# Shaping a nanobody to fit a zinc-binding dehydrogenase

A lysine on a target helix stands out at this site, offering a positive charge at its tip and a hydrocarbon stem to pack against. It belongs to a zinc-binding dehydrogenase from the Terrabacteria group, and the binder is a 118-residue nanobody. All structures and outcomes here are model predictions, untested by experiment.

Target sequence: MTTYKATKESLVRPGQWLVAYGAGGLGNLAVQYAKKVFGAKVIAVDINDDKLALARKVGADHVINGREVEDVPARIRELTGGGAHAAVVTAVSKVAFNQAIESVRAGGSVVAVGLPSEMMELSIVKIVLD

Starting nanobody: QVQLQESGGGLVQAGGSLRLSCAASAADSIIDLMGWYRQAPGKERAAAAAATARGRIFAADSVKGRFTISRDNAKNTVYLQMNSLKPEDTAVYYCAAWDFDGGIKKYWGQGTQVTVSS

Predicted complex (target, then binder):
């Protein structure tokens, strides 16, 4: 439910790119919802190759190991022709959230999922790049 | 804990310029994302521009080419240079900041009024 809601709040449309930052349990659900329900093209980012292999099996069009790629947002901008339309962040880390913001295009959205309850704010940042 | 202080608002004629400043105090490190939102009478608060600590800039289509955002990371301060102002730019301008340490914390300033007369 929460991951479905986060993917919906990203406003990703069929054929657009969504990046899942984190390929754990919640991240794999985000990949599946983005691909199967919203018709998005999906990039999964994690530091664990086993998690990325599973993300590919469940629908990710590309996977990126953040420990093996020096500039993940730049690679995403290359793959997507200027940035993803949406990012869903399930990896609770400053690095992941900063990279997610750097990975989206003008008008793109970043949604964070799985924050602690006292800090549970589902933040939808609509960022317009010139 | 983090507190945002805006300045630089006021009354200006159409075609004129204003420069807004927003300083973040009590922050332990460079703030990850800082920006400006605005709320015109009868409308929802909307993003105008934002800047990441790494220097990536975002701007709403309605202000592109007229507003320039910049940051001084050492002072945790964000600036909005507003040129070629129009009556429709009239709004309360709010500074916003996001700190990603240990989660996502969003902070708002109290707002500064910008009024553009025709």
């Amino acid at each position: 439910m929460t991951t479905y809601k986060a993917t919906k709040e990203s406003l990703v449309r069929p054929g657009q790119w969504l990046v899942a930052y984190g390929a754990g349990g919640l991240g794999n659900l985000a990949v599946q919802y983005a691909k199967k329900v919203f018709g998005a093209k999906v990039i999964a980012v994690d530091i664990n190759d086993d998690k990325l292999a599973l993300a590919r099996k469940v629908g990710a069009d590309h996977v990126i190991n953040g420990r093996e790629v020096e500039d993940v947002p730049a690679r995403i901008r290359e793959l997507t022709g200027g940035g993803a339309h949406a990012a869903v962040v399930t990896a609770v880390s400053k690095v992941a959230f900063n990279q997610a913001i750097e990975s989206v295009r003008a008008g793109g959205s970043v949604v964070a999922v799985g924050l602690p309850s006292e800090m549970m704010e589902l933040s939808i940042v609509k960022i317009v790049l010139d | 804990q983090v507190q945002l202080q805006e300045s630089g608002g006021g009354l200006v004629q159409a075609g004129g310029s204003l420069r807004l400043s927003c300083a973040a105090s009590a922050a332990d490190s460079i703030i990850d994302l800082m920006g400006w939102y605005r709320q015109a009478p009868g409308k929802e608060r909307a993003a105008a521009a934002a800047a990441t600590a790494r220097g990536r800039i975002f701007a709403a289509d309605s202000v592109k080419g007229r507003f320039t955002i910049s940051r001084d990371n050492a002072k945790n301060t964000v600036y909005l240079q507003m040129n070629s102002l129009k009556p429709e730019d009239t709004a309360v301008y709010y500074c916003a900041a996001w700190d990603f340490d240990g989660g996502i914390k969003k902070y708002w300033g109290q707002g500064t009024q910008v009024t553009v007369s025709s």

Numbering runs sequentially along each chain, not by an antibody scheme. At the start, the binder's D32 (CDR1) and D101 (CDR3) formed salt bridges with that lysine, target K94. Binder F100 packed on target K94, F97, N98 and I101, while CDR2 reached target E102, I127 and L129. Each trial mutated the running best and was compared with it.

## Trial 1: A50Y + A59R

This CDR2 pair outperformed the start in silico by a wide margin and became the running best. Neither alanine had made much contact. Y50 packed on target I127 and hydrogen-bonded to the backbone of target V128, a pairing suited to tyrosine's ring and hydroxyl. R59 formed a salt bridge and a backbone hydrogen bond with target D130.

The pose also shifted: binder S29 and I30 gained hydrogen bonds to target K94, while binder F58 left target I101. Either mutation, or both, could have driven the gain.

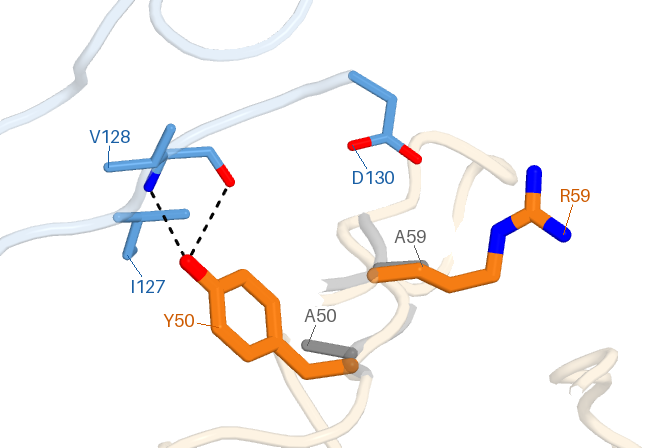
A50Y and A59R beside target I127, V128 and D130, with the old binder laid onto the new pose (old side chains gray, new orange, target residues blue). In every panel, a dashed line is a polar contact in that particular model; the description keeps to bonds found in a majority of the models.

## Trial 2: I30K + D99L + F100W + G103K

The variant scored far below the running best, and the model could not place it confidently. Binder D99 had formed a salt bridge with target K94, and binder F100 had nestled against target V92, F97 and A112. Removing the acid while adding lysines near K94 may have turned attraction into repulsion, and tryptophan may have been too bulky.

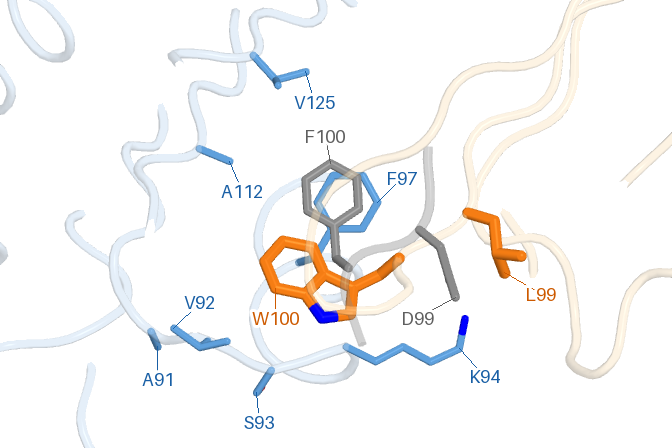
F100W and D99L near target V92, K94, F97 and A112.

## Trial 3: Y50R + F58W + R59K + F100L

Together these underperformed badly in silico, leaving no reliable pose. The binder gave up the Y50 ring on target I127 and the F100 ring on target V92, F97 and A112, and altered its contacts with target V128 and D130. Arginine is a poor chemical match for isoleucine, though no single cause could be isolated.

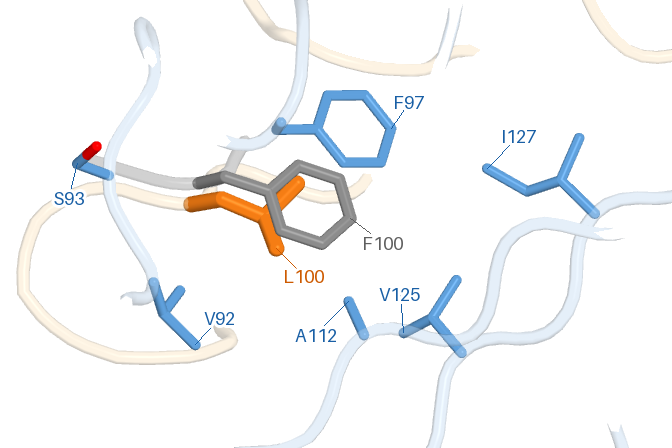
F100L near target V92, F97, A112 and I127.

## Trial 4: F58M + D101I + G103P + I104M

This set scored below the running best. Binder M58 still touched target V128, the new isoleucine still packed on target K94, and P103 only grazed the target. The clearest loss was at binder position 104: isoleucine had covered target A112, V113, G114, S123 and V125, but methionine kept only S123 and V125. A branched side chain may fit this strand surface better.

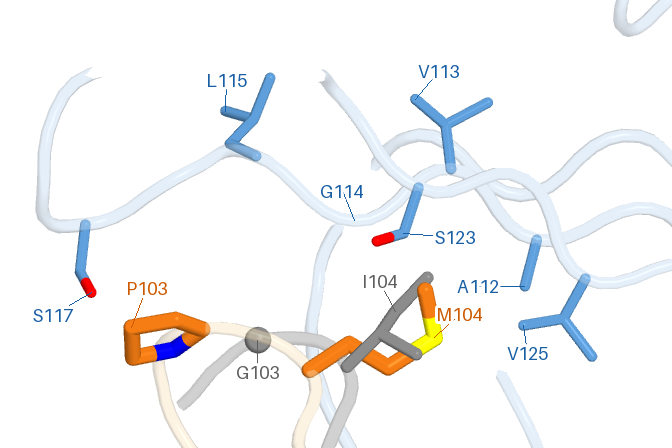
I104M and G103P near target A112 to L115, S117, S123 and V125.

## Trial 5: S29D + R54S + R59G + I104R

These mutations fell far below the running best, with no dependable pose. They removed the arginines that had formed salt bridges with target E102 and D130, and replaced the serine bonded to target K94. They also put a charge where binder I104 had lain on a largely nonpolar surface, a plausible source of trouble.

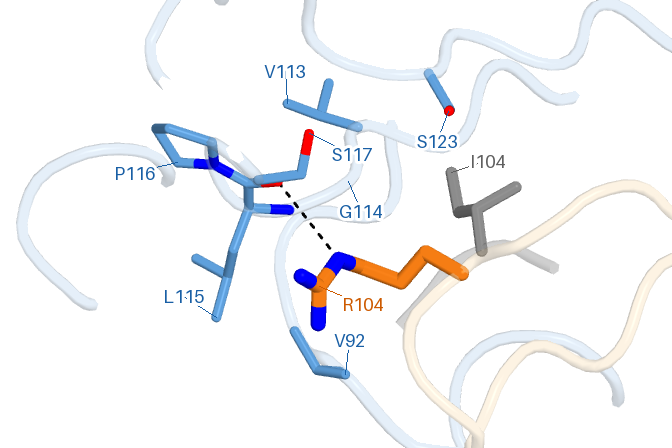
I104R near target V92, V113, G114 and L115.

## Trial 6: I30S + I57N

The pair scored about level with the running best and was not kept. Binder S30 preserved the backbone hydrogen bond to target K94, and binder N57 the one to target D130, although packing on D130 and binder S29's bond to K94 disappeared. Main-chain bonds can survive a change of side chain, which probably explains the tolerance.

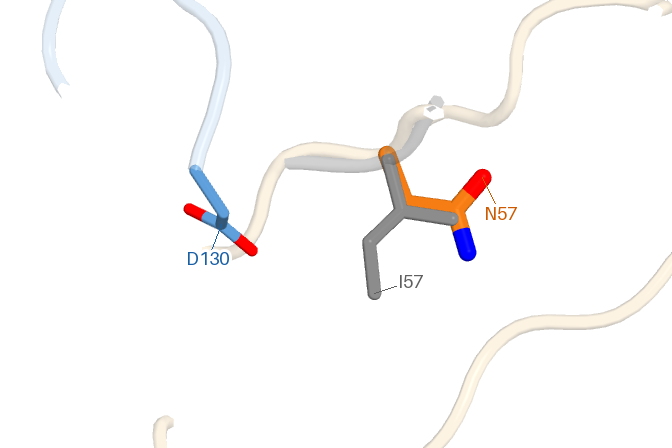
I57N beside target D130.

## Trial 7: Y50F + R54I + R59Y + I104T

In silico, this combination heavily underperformed the running best. Without its hydroxyl, binder F50 had no stable target contact, suggesting that the bond to target V128 helped seat the ring. Binder I54 and Y59 could not keep the salt bridges to target E102 and D130, and the smaller T104 lost the strand surface. A new bridge from binder K64 to target D130 evidently did not compensate.

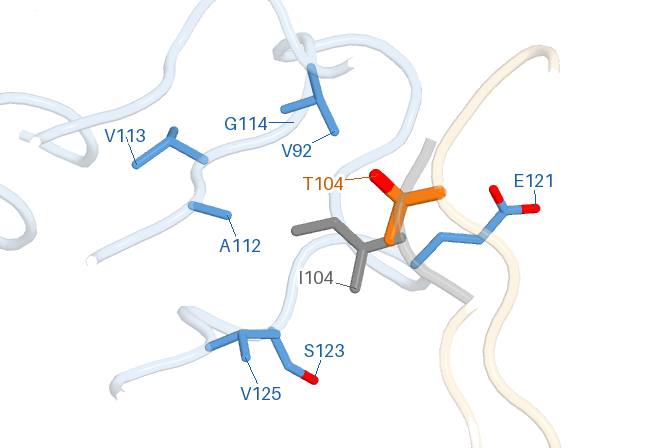
I104T near target V92, A112, V113, G114 and V125.

## Trial 8: R54S + I57H + F58Y + G103N

This variant scored above the running best and replaced it. Binder S54 hydrogen-bonded to target E102 in place of arginine's salt bridge. H57 kept the main-chain bond to target D130, Y58 stayed on target V128, and N103 brushed target V92 and L115.

Binder G102 gained a backbone-to-backbone hydrogen bond with target V92, while binder R59 lost its salt bridge to D130. The contacts do not clearly explain the gain, but neither bridge appeared essential. R54S had also featured in trial 5, a reminder that a losing set does not condemn each member.

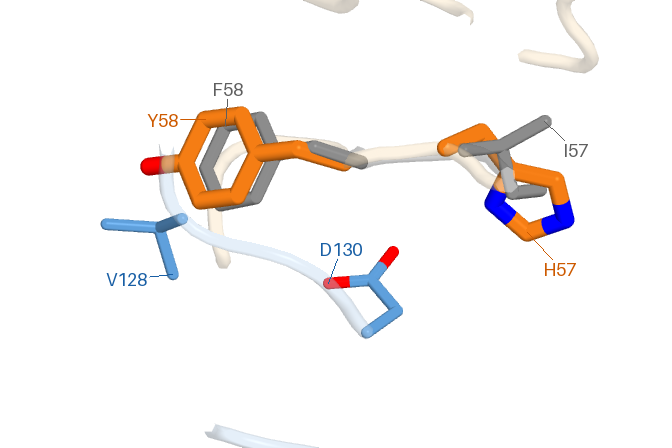
I57H and F58Y beside target V128 and D130.

## Trial 9: Y58T + F100L + D101E + G102S

The result was far below the new running best. Binder T58 added a hydrogen bond to target V128, and binder E101 a salt bridge to target K94. However, L100 lost phenylalanine's contact with target A112 and its main-chain bond to K94, and S102 lost glycine's bond to target V92. The close fit of CDR3 seemed to matter more than the added polar contacts.

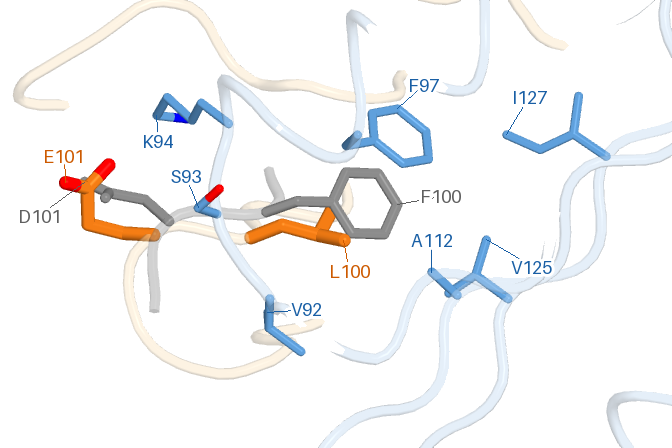
F100L and D101E near target V92, K94, F97 and A112.

## Trial 10: R56Y + R59H

Replacing these CDR2 arginines gave a design that underperformed sharply in silico. Binder R56 had hydrogen-bonded to the backbone of target I101, V104 and D130. Tyrosine still packed on target I101 and L129 but made none of those bonds, probably because it lacks arginine's fan of hydrogen-bond donors. Binder H59 lost its hold on target D130, and binder S54 let go of target E102.

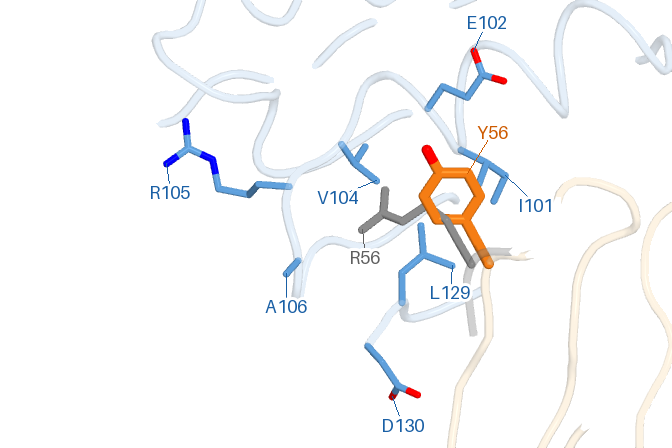
R56Y near target I101, V104, L129 and D130.

## Trial 11: W98F + N103L

These CDR3 mutations outperformed the running best in silico and were carried forward. Binder F98 packed on target V125, as tryptophan had, and binder F100 now reached V125 too. Where asparagine had made only glancing contact, L103 packed on target L115 and S117. Better nonpolar packing is a likely explanation, although the mutations were not tested separately.

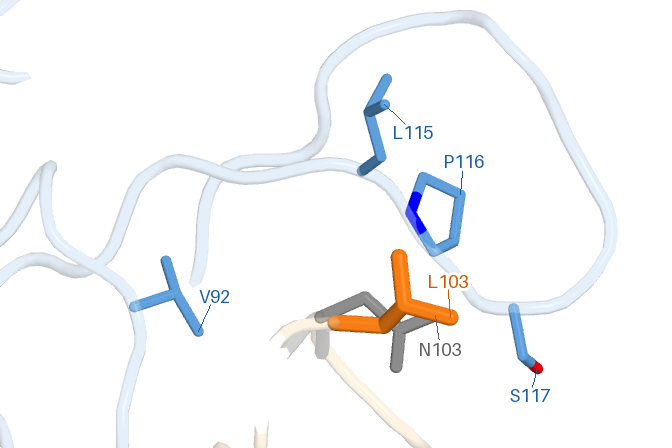
N103L beside target V92, L115, P116 and S117.

## Trial 12: Y50R + D99G + D101N + G102L

The design scored far below the running best and had no trustworthy pose. It lost the tyrosine anchored on target I127 and V128, along with both CDR3 acids beside target K94. Leucine may also have distorted the loop where binder G102 had bonded to target V92.

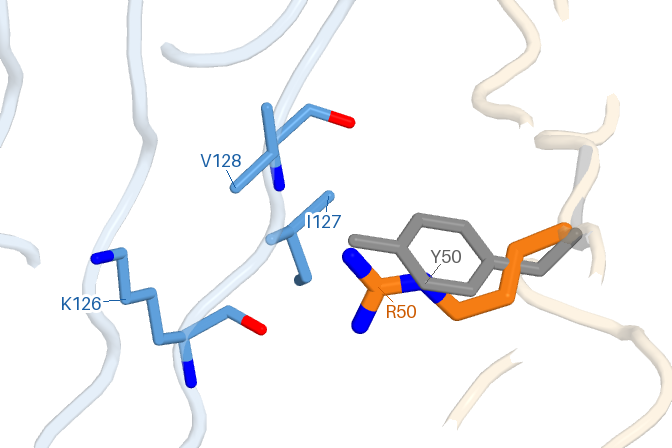
Y50R near target K126, I127 and V128, with the variant laid onto the earlier design's pose.

## Trial 13: L33Y + R56N + F98L + K106R

This set also underperformed greatly in silico, and its placement was uncertain. Asparagine was probably too short to reach the backbone of target I101 and V104 as binder R56 had. Binder L33 and F98, which had packed on target I127 and V125, changed size as well, so the blame could not be assigned.

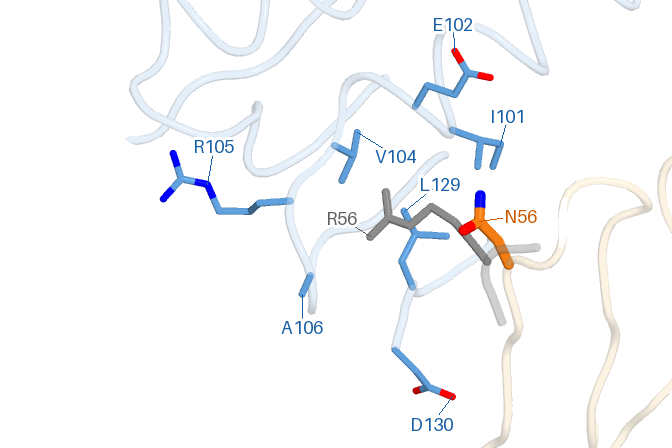
R56N near target I101, V104, L129 and D130.

## Trial 14: D32N + Y50A + Y58F + L103T

The variant landed far below the running best, and its pose shifted. Binder N32 packed on target N98 but lost aspartate's salt bridge to target K94. A50 scarcely reached target V128, F58 moved from V128 to target L129, and T103 left target L115 and S117. Weakening anchors in every CDR at once probably let the nanobody slide.

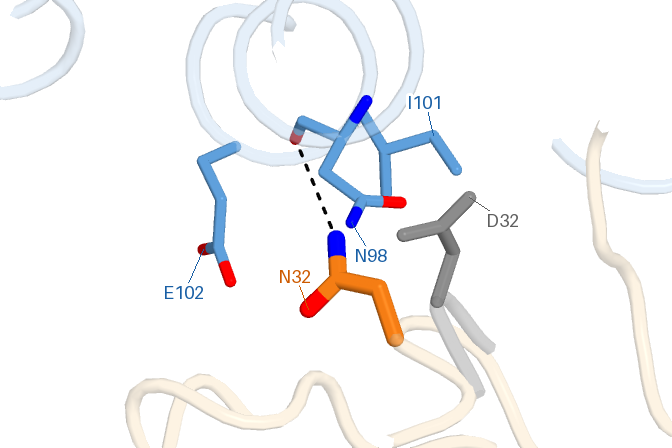
D32N near target N98, I101 and E102, with the old binder laid onto the new pose.

## Trial 15: D101K + L103F

The pair scored far below the running best, with no convincing pose. Binder D101 had rested against target K94, so lysine there may have been repelled. Phenylalanine may also have fitted poorly where binder L103 had met target L115 and S117.

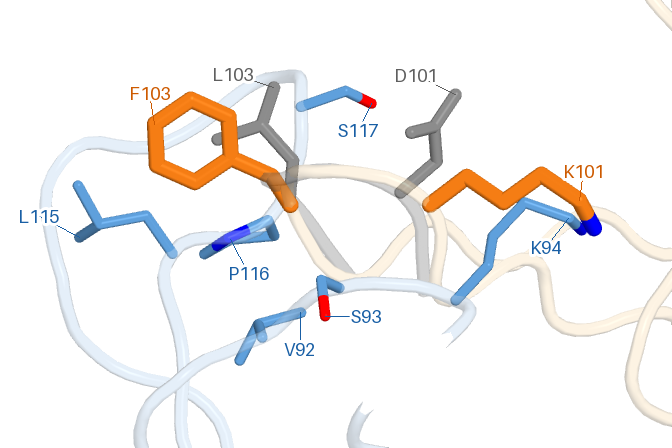
L103F and D101K near target K94, L115 and S117, with the variant laid onto the earlier design's pose.

## What the target wants

The design from trial 11 was the best overall, scoring far above the start with a confidently predicted interface. It carried A50Y + R54S + I57H + F58Y + A59R + W98F + G103L.

Final nanobody: QVQLQESGGGLVQAGGSLRLSCAASAADSIIDLMGWYRQAPGKERAAAAYATASGRHYRADSVKGRFTISRDNAKNTVYLQMNSLKPEDTAVYYCAAFDFDGLIKKYWGQGTQVTVSS

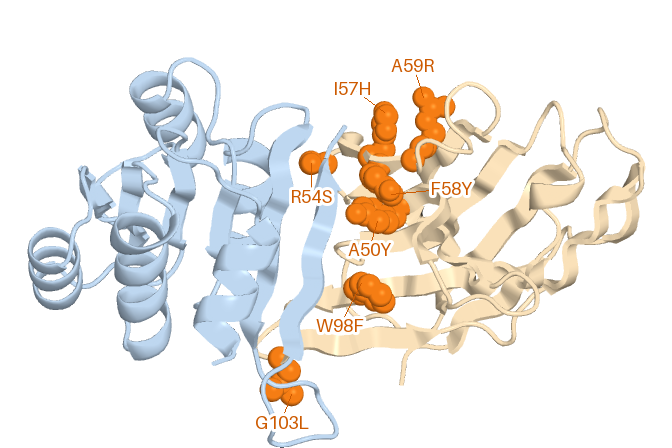
The final complex, with the target pale blue, the binder pale orange and side chains that differ from the start as orange spheres.

Because mutations always came in groups, each position's preference is an inference. The predictions favor acids around target K94, at binder positions 32, 99 and 101. They favor a closely fitted, nonpolar CDR3: F100 against target V92, F97 and A112, I104 along target A112 to G114, F98 on target V125 and L103 on target L115. Binder G102 bonds to the backbone of target V92.

In CDR2, they favor side chains that both pack and bond to the target's backbone: Y50 at target I127 and V128, and R56 at target I101 and V104. Binder R59 holds target D130, and a small serine suffices opposite target E102. Binder positions 30 and 57, which bond through their main chain, appear more permissive.

The changes to avoid are added positive charge near target K94, charged residues on the nonpolar strands, and replacements of binder Y50, R56, F100 or I104, which appeared only in variants that scored lower.